The binder covers a largely helical face of a type II toxin-antitoxin system RelE/ParE family toxin, where a hydrophobic patch runs up to a strand and is flanked by polar side chains. The binder is a nanobody, and numbering is sequential along each chain.

Target: MNRHYKLRYLPLFWEDLSQAASYIAFDLNNPAAANRLVDNVEAGILEHLKNPTMSPTYPSTRRRLHPYYRFYVGNYMVFYVVIDDVMEVRRLLYKSRDIESIIR

Starting design: EVQLLESGGGEVQPGGSLRLSCAASGFTISSSAMSWYRQAPGKQREWVSTILQSGSTEYAESVKGRFTISRDNAKNTLYLQMSSLRAEDTAVYYCAKQQTFFGITVPGAAVYWGQGTLVTVKP

Structure prediction before any mutation:
Amino acid sequence: MNRHYKLRYLPLFWEDLSQAASYIAFDLNNPAAANRLVDNVEAGILEHLKNPTMSPTYPSTRRRLHPYYRFYVGNYMVFYVVIDDVMEVRRLLYKSRDIESIIR
Amino acid sequence: EVQLLESGGGEVQPGGSLRLSCAASGFTISSSAMSWYRQAPGKQREWVSTILQSGSTEYAESVKGRFTISRDNAKNTLYLQMSSLRAEDTAVYYCAKQQTFFGITVPGAAVYWGQGTLVTVKP
């Protein structure tokens, strides 16, 4: 029987989401694209919540207590870890950023 | 088609009051989070207040205790009652259909808004 995972967010994820949405809506003057990002991140999280450990792990040179999982939403990546029965969403990062220096 | 039309702006003295209105069409305002934003000359648009689908309200710290967001679902209209107005409240005010994420407001994210209504607080 499938396990039911709980969903949790780091404060940094909320900051990432708000900054990305605000940038697209206001700096790029494209509120429709900002909305699509937010909706697609939500949809992607719900999809991965069904079986969070099935996603590919992010390869890393750092030793970590929990492997990072990731999925794409357009030009952004969503990073999360799985701790027991919790899918903890940690970051939303633009795909060309220095991911190793940002995720801990 | 979602449309939002703000009205009620004008000139006011410091300490004065205004009520802004936002007539919504193309959706039912009680089914969405609704927000007010403002933009002062030369500055970025900033969040002011949100009313959630549940009726719960949130305010930016700079306006707490002075502004009250409300809605009239029968008229499909959002309101912002502003009191104790200050010079720094001078801005174009925008009504917005607010984007939420799992039912929580995403600050700085908005989906649709109108042309705005100008509020000028004389120095």

At the start, the binder's CDR3 loop makes most contacts. Its Phe101 and Phe102 cover the patch, Gln99 hydrogen-bonds to target Asp39, and Ile104 lies against target Trp14. All structures and outcomes here are computed predictions, with no experiment to confirm them. Each trial modifies the working design, meaning the best so far.

## Trial 1

Gln98 to Ser with Pro107 to Ile weakens predicted binding. Gln98 has no stable target contact, while Pro107's backbone hydrogen-bonds to target Ser18. The variant cannot be placed reliably, and neither swap can be singled out.

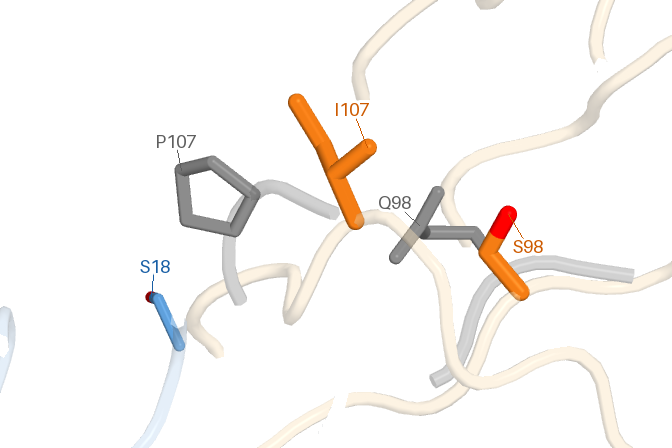
Gln98 to Ser and Pro107 to Ile with target Ser18, old side chains in gray, new in orange and target in blue. Only one of the repeated predictions is pictured each time, with dashes for its possible hydrogen bonds; some don't hold up in repeat predictions, and the text doesn't count them.

## Trial 2

The Pro107 to Gln variant is predicted to bind less tightly than the working design. Its pose is uncertain, but proline's ring may help shape the backbone that meets target Ser18.

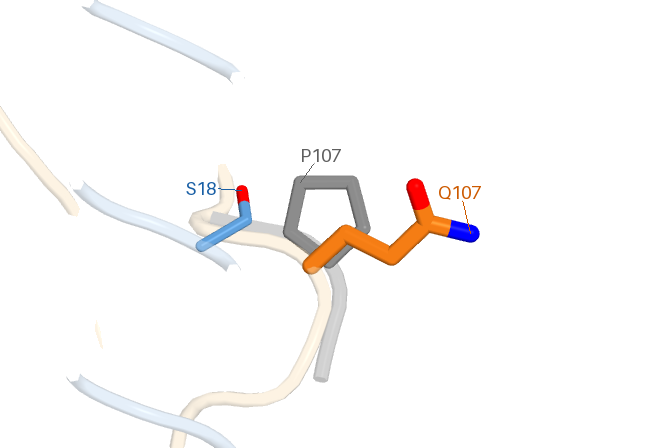
Pro107 to Gln beside target Ser18.

## Trial 3

Following Gln99 to Thr and Ala110 to Tyr, modelled binding is weaker. Gln99 lies against target Asn35 and Val38 and bonds to Asp39, while Ala110 grazes target Pro31. Threonine may be too short or tyrosine too bulky; no dependable pose settles it.

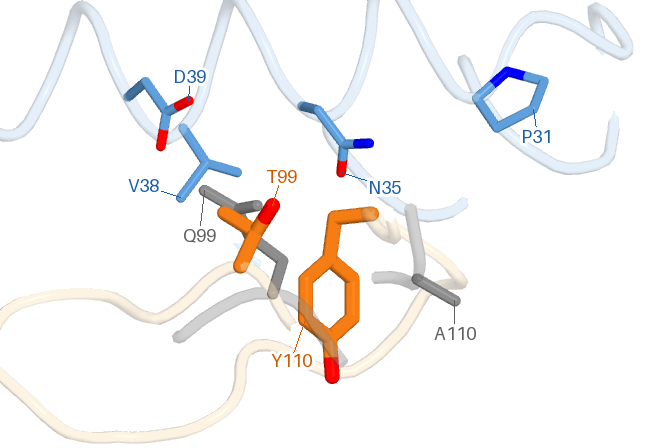
Gln99 to Thr and Ala110 to Tyr with target Pro31, Asn35, Val38 and Asp39.

## Trial 4

Thr100 to Lys shifts predicted binding unfavorably. Thr100 only brushes target Val38 and Glu42, and the variant's placement is unclear, so the contacts do not explain the loss.

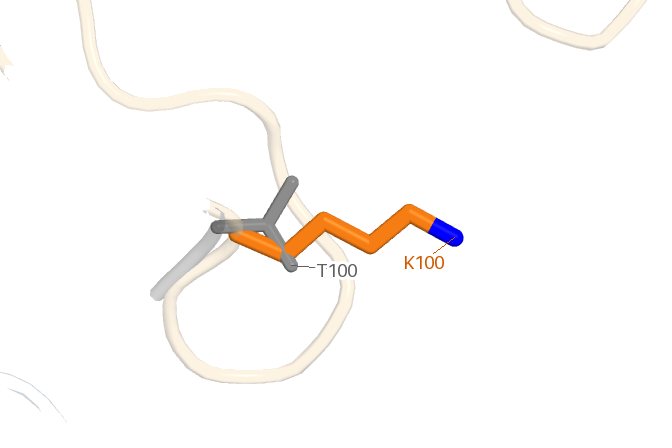
Thr100 to Lys, with no target residue close enough to draw.

## Trial 5

The variant with Ile29 to Val and Gln53 to Ser is expected to bind about as tightly as the working design. These CDR1 and CDR2 positions make no lasting target contact before or after. Neither swap is kept.

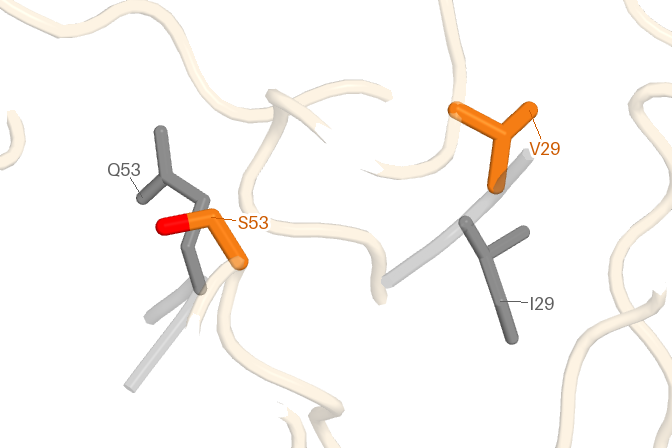
Ile29 to Val and Gln53 to Ser, with no target residue in range.

## Trial 6

After Phe102 to Met, computed binding is about as strong as before. Phe102 touches target Leu7, Tyr9, Glu42, Ile45 and Leu46. Methionine may be an adequate hydrophobic substitute, though its pose is doubtful, and it is not adopted.

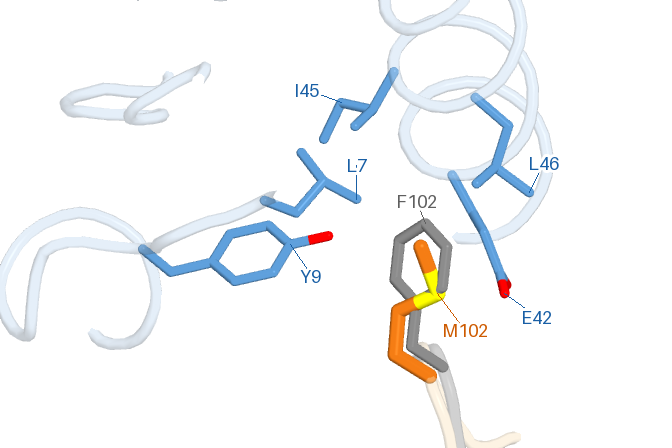
Phe102 to Met with target Leu7, Tyr9, Glu42, Ile45 and Leu46.

## Trial 7

Val111 to Asp improves predicted binding and joins the working design. Valine rests against target Asn35, which aspartate only skims. Elsewhere, binder Val106 and Ala109 gain contact with target Val38, and Pro107 adds a backbone hydrogen bond to target Ser22. A polar residue beside the target's amide may let the loop settle better.

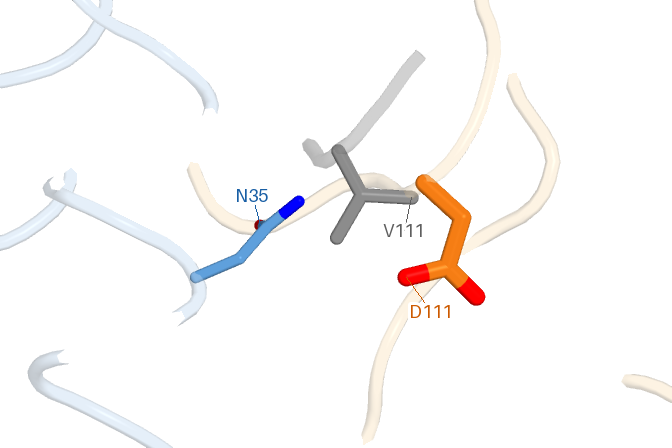
Val111 to Asp beside target Asn35.

## Trial 8

The variant with Phe101 to Leu and Phe102 to Leu is predicted to bind far more tightly, and both swaps are kept. Leu101 retains target Trp14, Leu17, Val41, Glu42 and Ile45, giving up Tyr9, Phe13 and Val38. Leu102 leaves target Leu7, Tyr9 and Ile45, stays on Glu42 and Leu46, and adds a backbone hydrogen bond to Glu42. Binder Ala109 loses target Val38.

Smaller side chains may seat the loop better despite touching fewer residues, although neither swap can be credited alone.

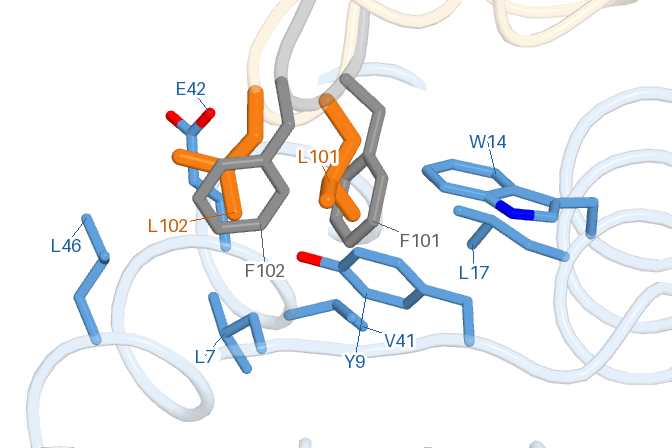
Phe101 to Leu and Phe102 to Leu with target Trp14, Leu17, Val41, Glu42 and Leu46.

## Trial 9

Following Thr100 to Gly and Leu101 to Val, modelled binding is far weaker, with no reliable pose. Glycine may loosen the loop near target Val38, or valine may fall short of the patch that leucine reaches around target Trp14 and Ile45.

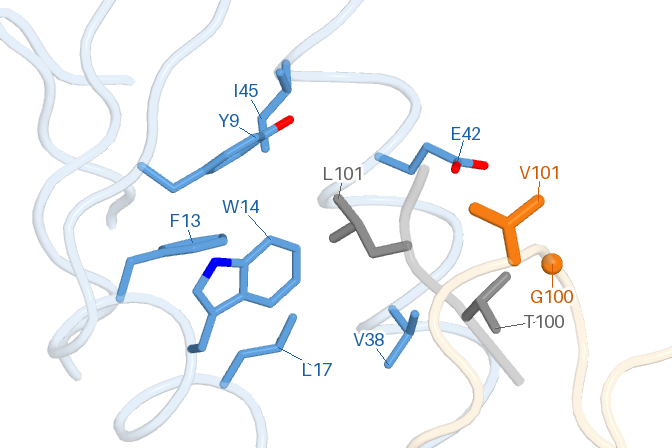
Thr100 to Gly and Leu101 to Val, overlaid on the earlier pose, with target Trp14, Val38, Glu42 and Ile45.

## Trial 10

Gly108 to Tyr with Ala110 to Leu lowers predicted binding. Tyr108 presses on target Ser22 and Phe26, which glycine only grazes, and position 110 keeps its backbone bond to target Asn35. However, binder Tyr37, Gln44 and Leu101 lose target Phe26, Asp27 and Leu17, respectively. The added bulk may push the framework away.

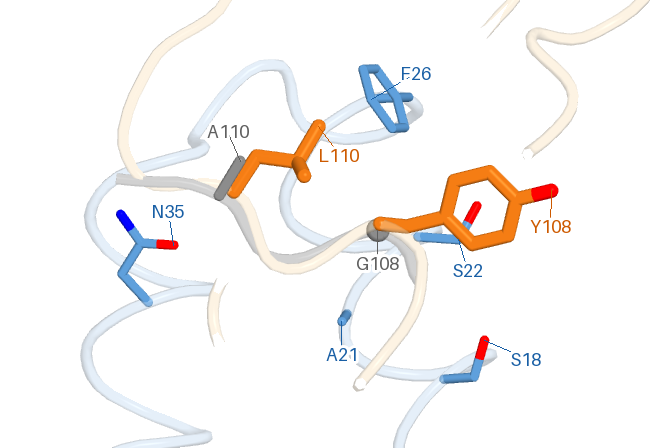
Gly108 to Tyr and Ala110 to Leu with target Ser22, Phe26 and Asn35.

## Trial 11

The variant with Leu102 to Phe and Ile104 to Leu is expected to bind less tightly. Phe102 regains target Leu7 and Ile45 but loses the backbone bond to Glu42. Leu104 keeps target Trp14 and adds Tyr9, while binder Leu101 trades target Leu17 and Val41 for Phe13. The lost bond may matter more than the added packing.

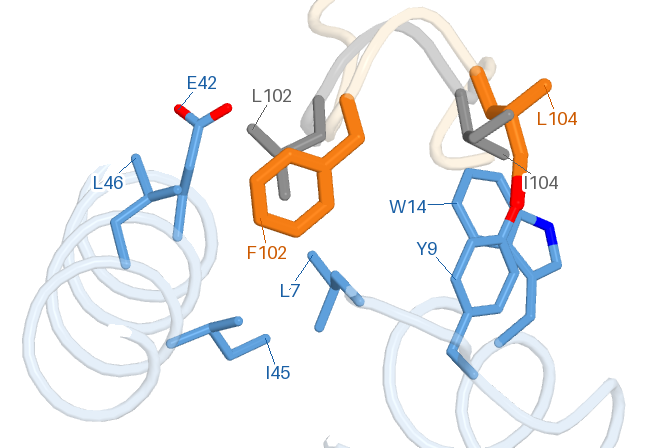
Leu102 to Phe and Ile104 to Leu with target Leu7, Tyr9, Trp14 and Glu42.

## Trial 12

After Leu102 to Thr and Pro107 to His, computed binding is far weaker, and the pose is unresolved. Threonine may offer too little hydrophobic surface to target Leu46, or histidine may disturb the backbone bonds to target Ser18 and Ser22.

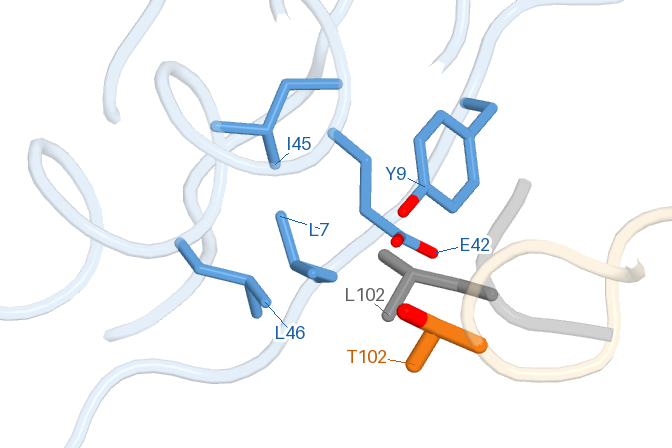
Leu102 to Thr, overlaid on the earlier pose, with target Glu42, Ile45 and Leu46.

## Trial 13

Pro107 to Ile, placed alone in the working design, reduces predicted binding. Isoleucine keeps the backbone bonds to target Ser18 and Ser22, and binder Leu101 and Leu102 gain target Tyr9. Yet binder Gln99 loses its bond to the backbone of target Asn35, suggesting that proline helps organize the wider loop.

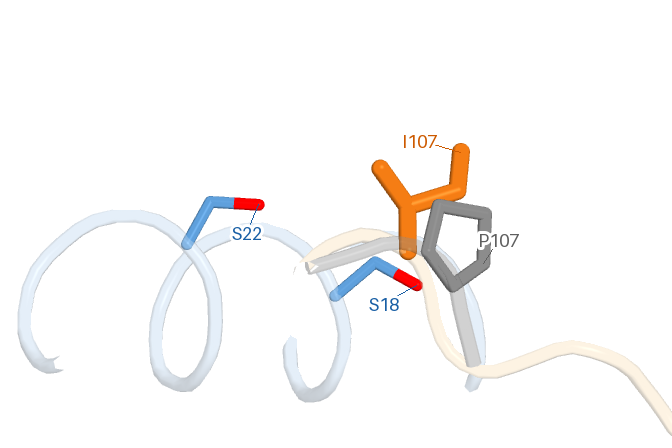
Pro107 to Ile beside target Ser18 and Ser22.

## Trial 14

The Leu101 to Ala variant is predicted to bind far less tightly. It has no trustworthy pose, but a methyl group probably cannot fill leucine's place among target Trp14, Leu17, Val41 and Ile45.

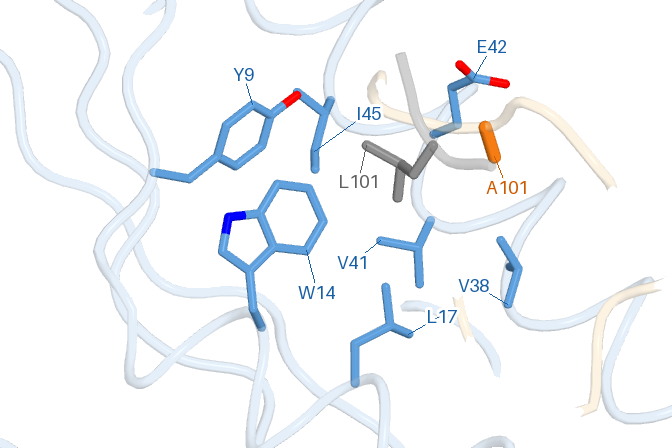
Leu101 to Ala with target Trp14, Leu17, Val41 and Ile45.

## Trial 15

Following Ala110 to Asp, modelled binding is far weaker. Ala110 bonds to target Asn35 through its backbone. A charge may be poorly accommodated so close to the target, though the variant's placement is too uncertain to tell.

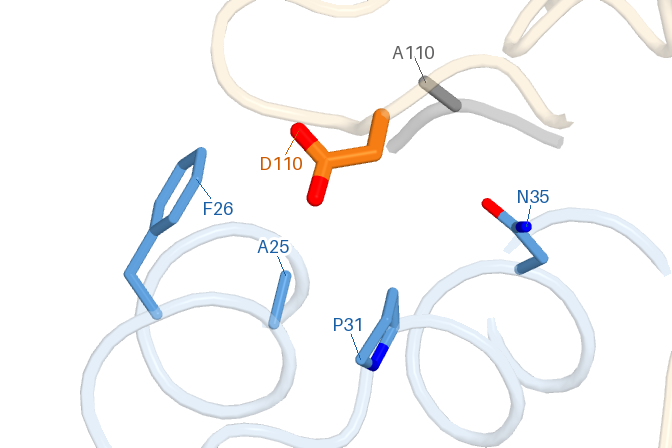
Ala110 to Asp with target Ala25, Phe26, Pro31 and Asn35.

## Trial 16

Gln99 to Leu sharply weakens predicted binding. Leucine still touches target Asn35 and Val38 but cannot make glutamine's hydrogen bonds to target Asp39 and the Asn35 backbone. The pose shifts: binder Leu101 gains target Tyr9 and Phe13, binder Val106 trades target Val38 for Trp14, and framework Tyr37 and Gln44 lose target Phe26 and Asp27. The amide appears to hold the binder in register.

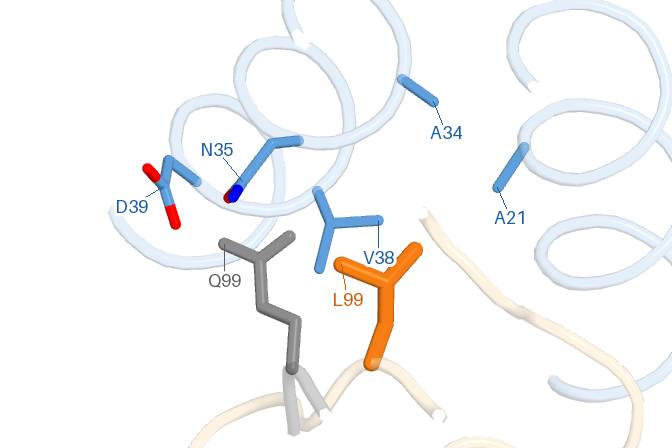
Gln99 to Leu with target Asn35, Val38 and Asp39.

## Trial 17

The Ile104 to Thr variant is expected to bind more tightly and becomes the working design. Both side chains lie against target Trp14, and binder Leu101 loses target Leu17, so the contacts leave the gain unexplained.

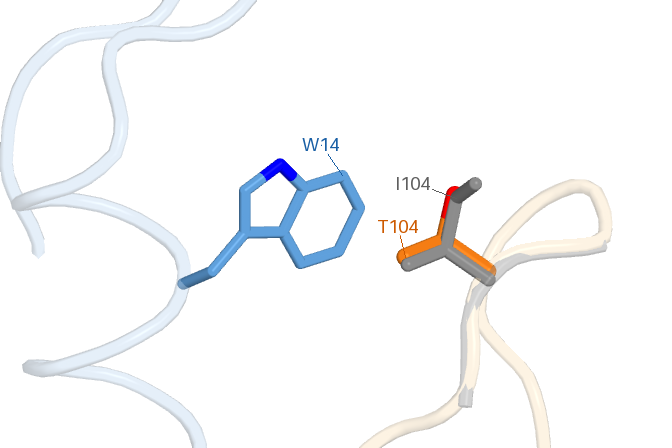
Ile104 to Thr beside target Trp14.

## Trial 18

After Gly108 to Asn, computed binding is weaker. Asparagine hydrogen-bonds to target Ser18 and rests on Ser22, and binder Leu101 gains target Tyr9. However, binder Pro107 and Gln44 lose their bonds to target Ser22 and Asp27, respectively. A side chain here may prevent the close approach that glycine allows.

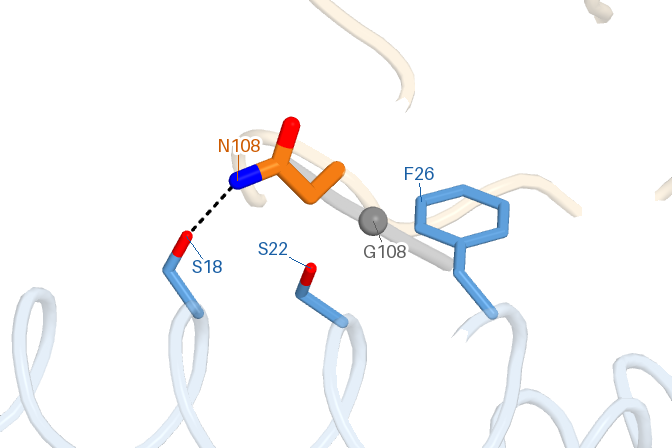
Gly108 to Asn with target Ser18, Ser22 and Phe26.

## Trial 19

Pro107 to Asn with Gly108 to Trp greatly reduces predicted binding and leaves no credible pose. Losing proline's constraint, adding a large ring, or both may disrupt the segment that meets target Ser18 and Ser22.

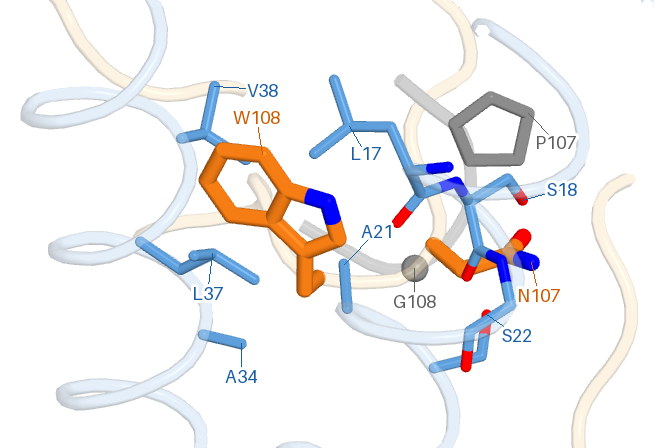
Pro107 to Asn and Gly108 to Trp, overlaid on the earlier pose, with target Ser18, Ala21, Ser22 and Val38.

## The resulting design

The best design comes from trial 17 and carries Phe101 to Leu, Phe102 to Leu, Ile104 to Thr and Val111 to Asp. Its predicted binding is far better than the starting design's, and its interface is modelled with confidence.

Final design: EVQLLESGGGEVQPGGSLRLSCAASGFTISSSAMSWYRQAPGKQREWVSTILQSGSTEYAESVKGRFTISRDNAKNTLYLQMSSLRAEDTAVYYCAKQQTLLGTTVPGAADYWGQGTLVTVKP

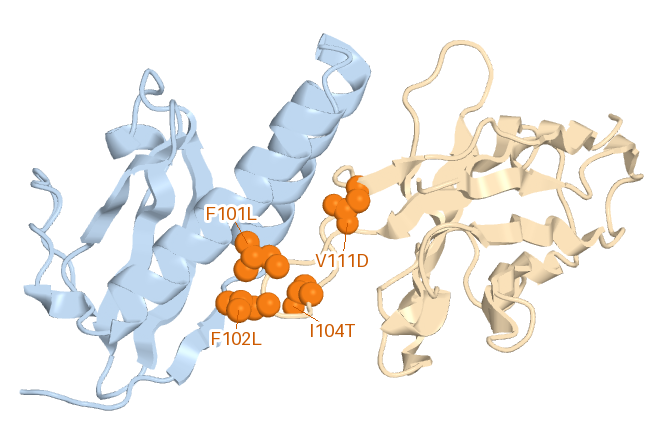
The final complex, with the target pale blue, the binder pale orange and the changed side chains as orange spheres.

## What this target wants

The predictions favor leucines at binder positions 101 and 102, introduced as a pair, on the patch spanning target Trp14, Val41, Ile45 and Leu46. Around them, they favor Gln99 bonding to target Asn35 and Asp39, a small polar Thr104 on target Trp14, and Asp111, which bonds to target Asn35 in the final model. Rigid Pro107 and tiny Gly108 suit the helix at target Ser18 and Ser22.

Unvaried residues complete the interface: Val106 on target Leu17 and Val38, framework Tyr37, Arg45 and Trp113 on target Phe26, and framework Gln44 on target Asp27.

The predictions argue against shrinking binder Leu101, removing the Gln99 amide, replacing Pro107, adding bulk at 108, or placing lysine at 100 or aspartate at 110. They also disfavor extra packing that comes at the cost of existing hydrogen bonds.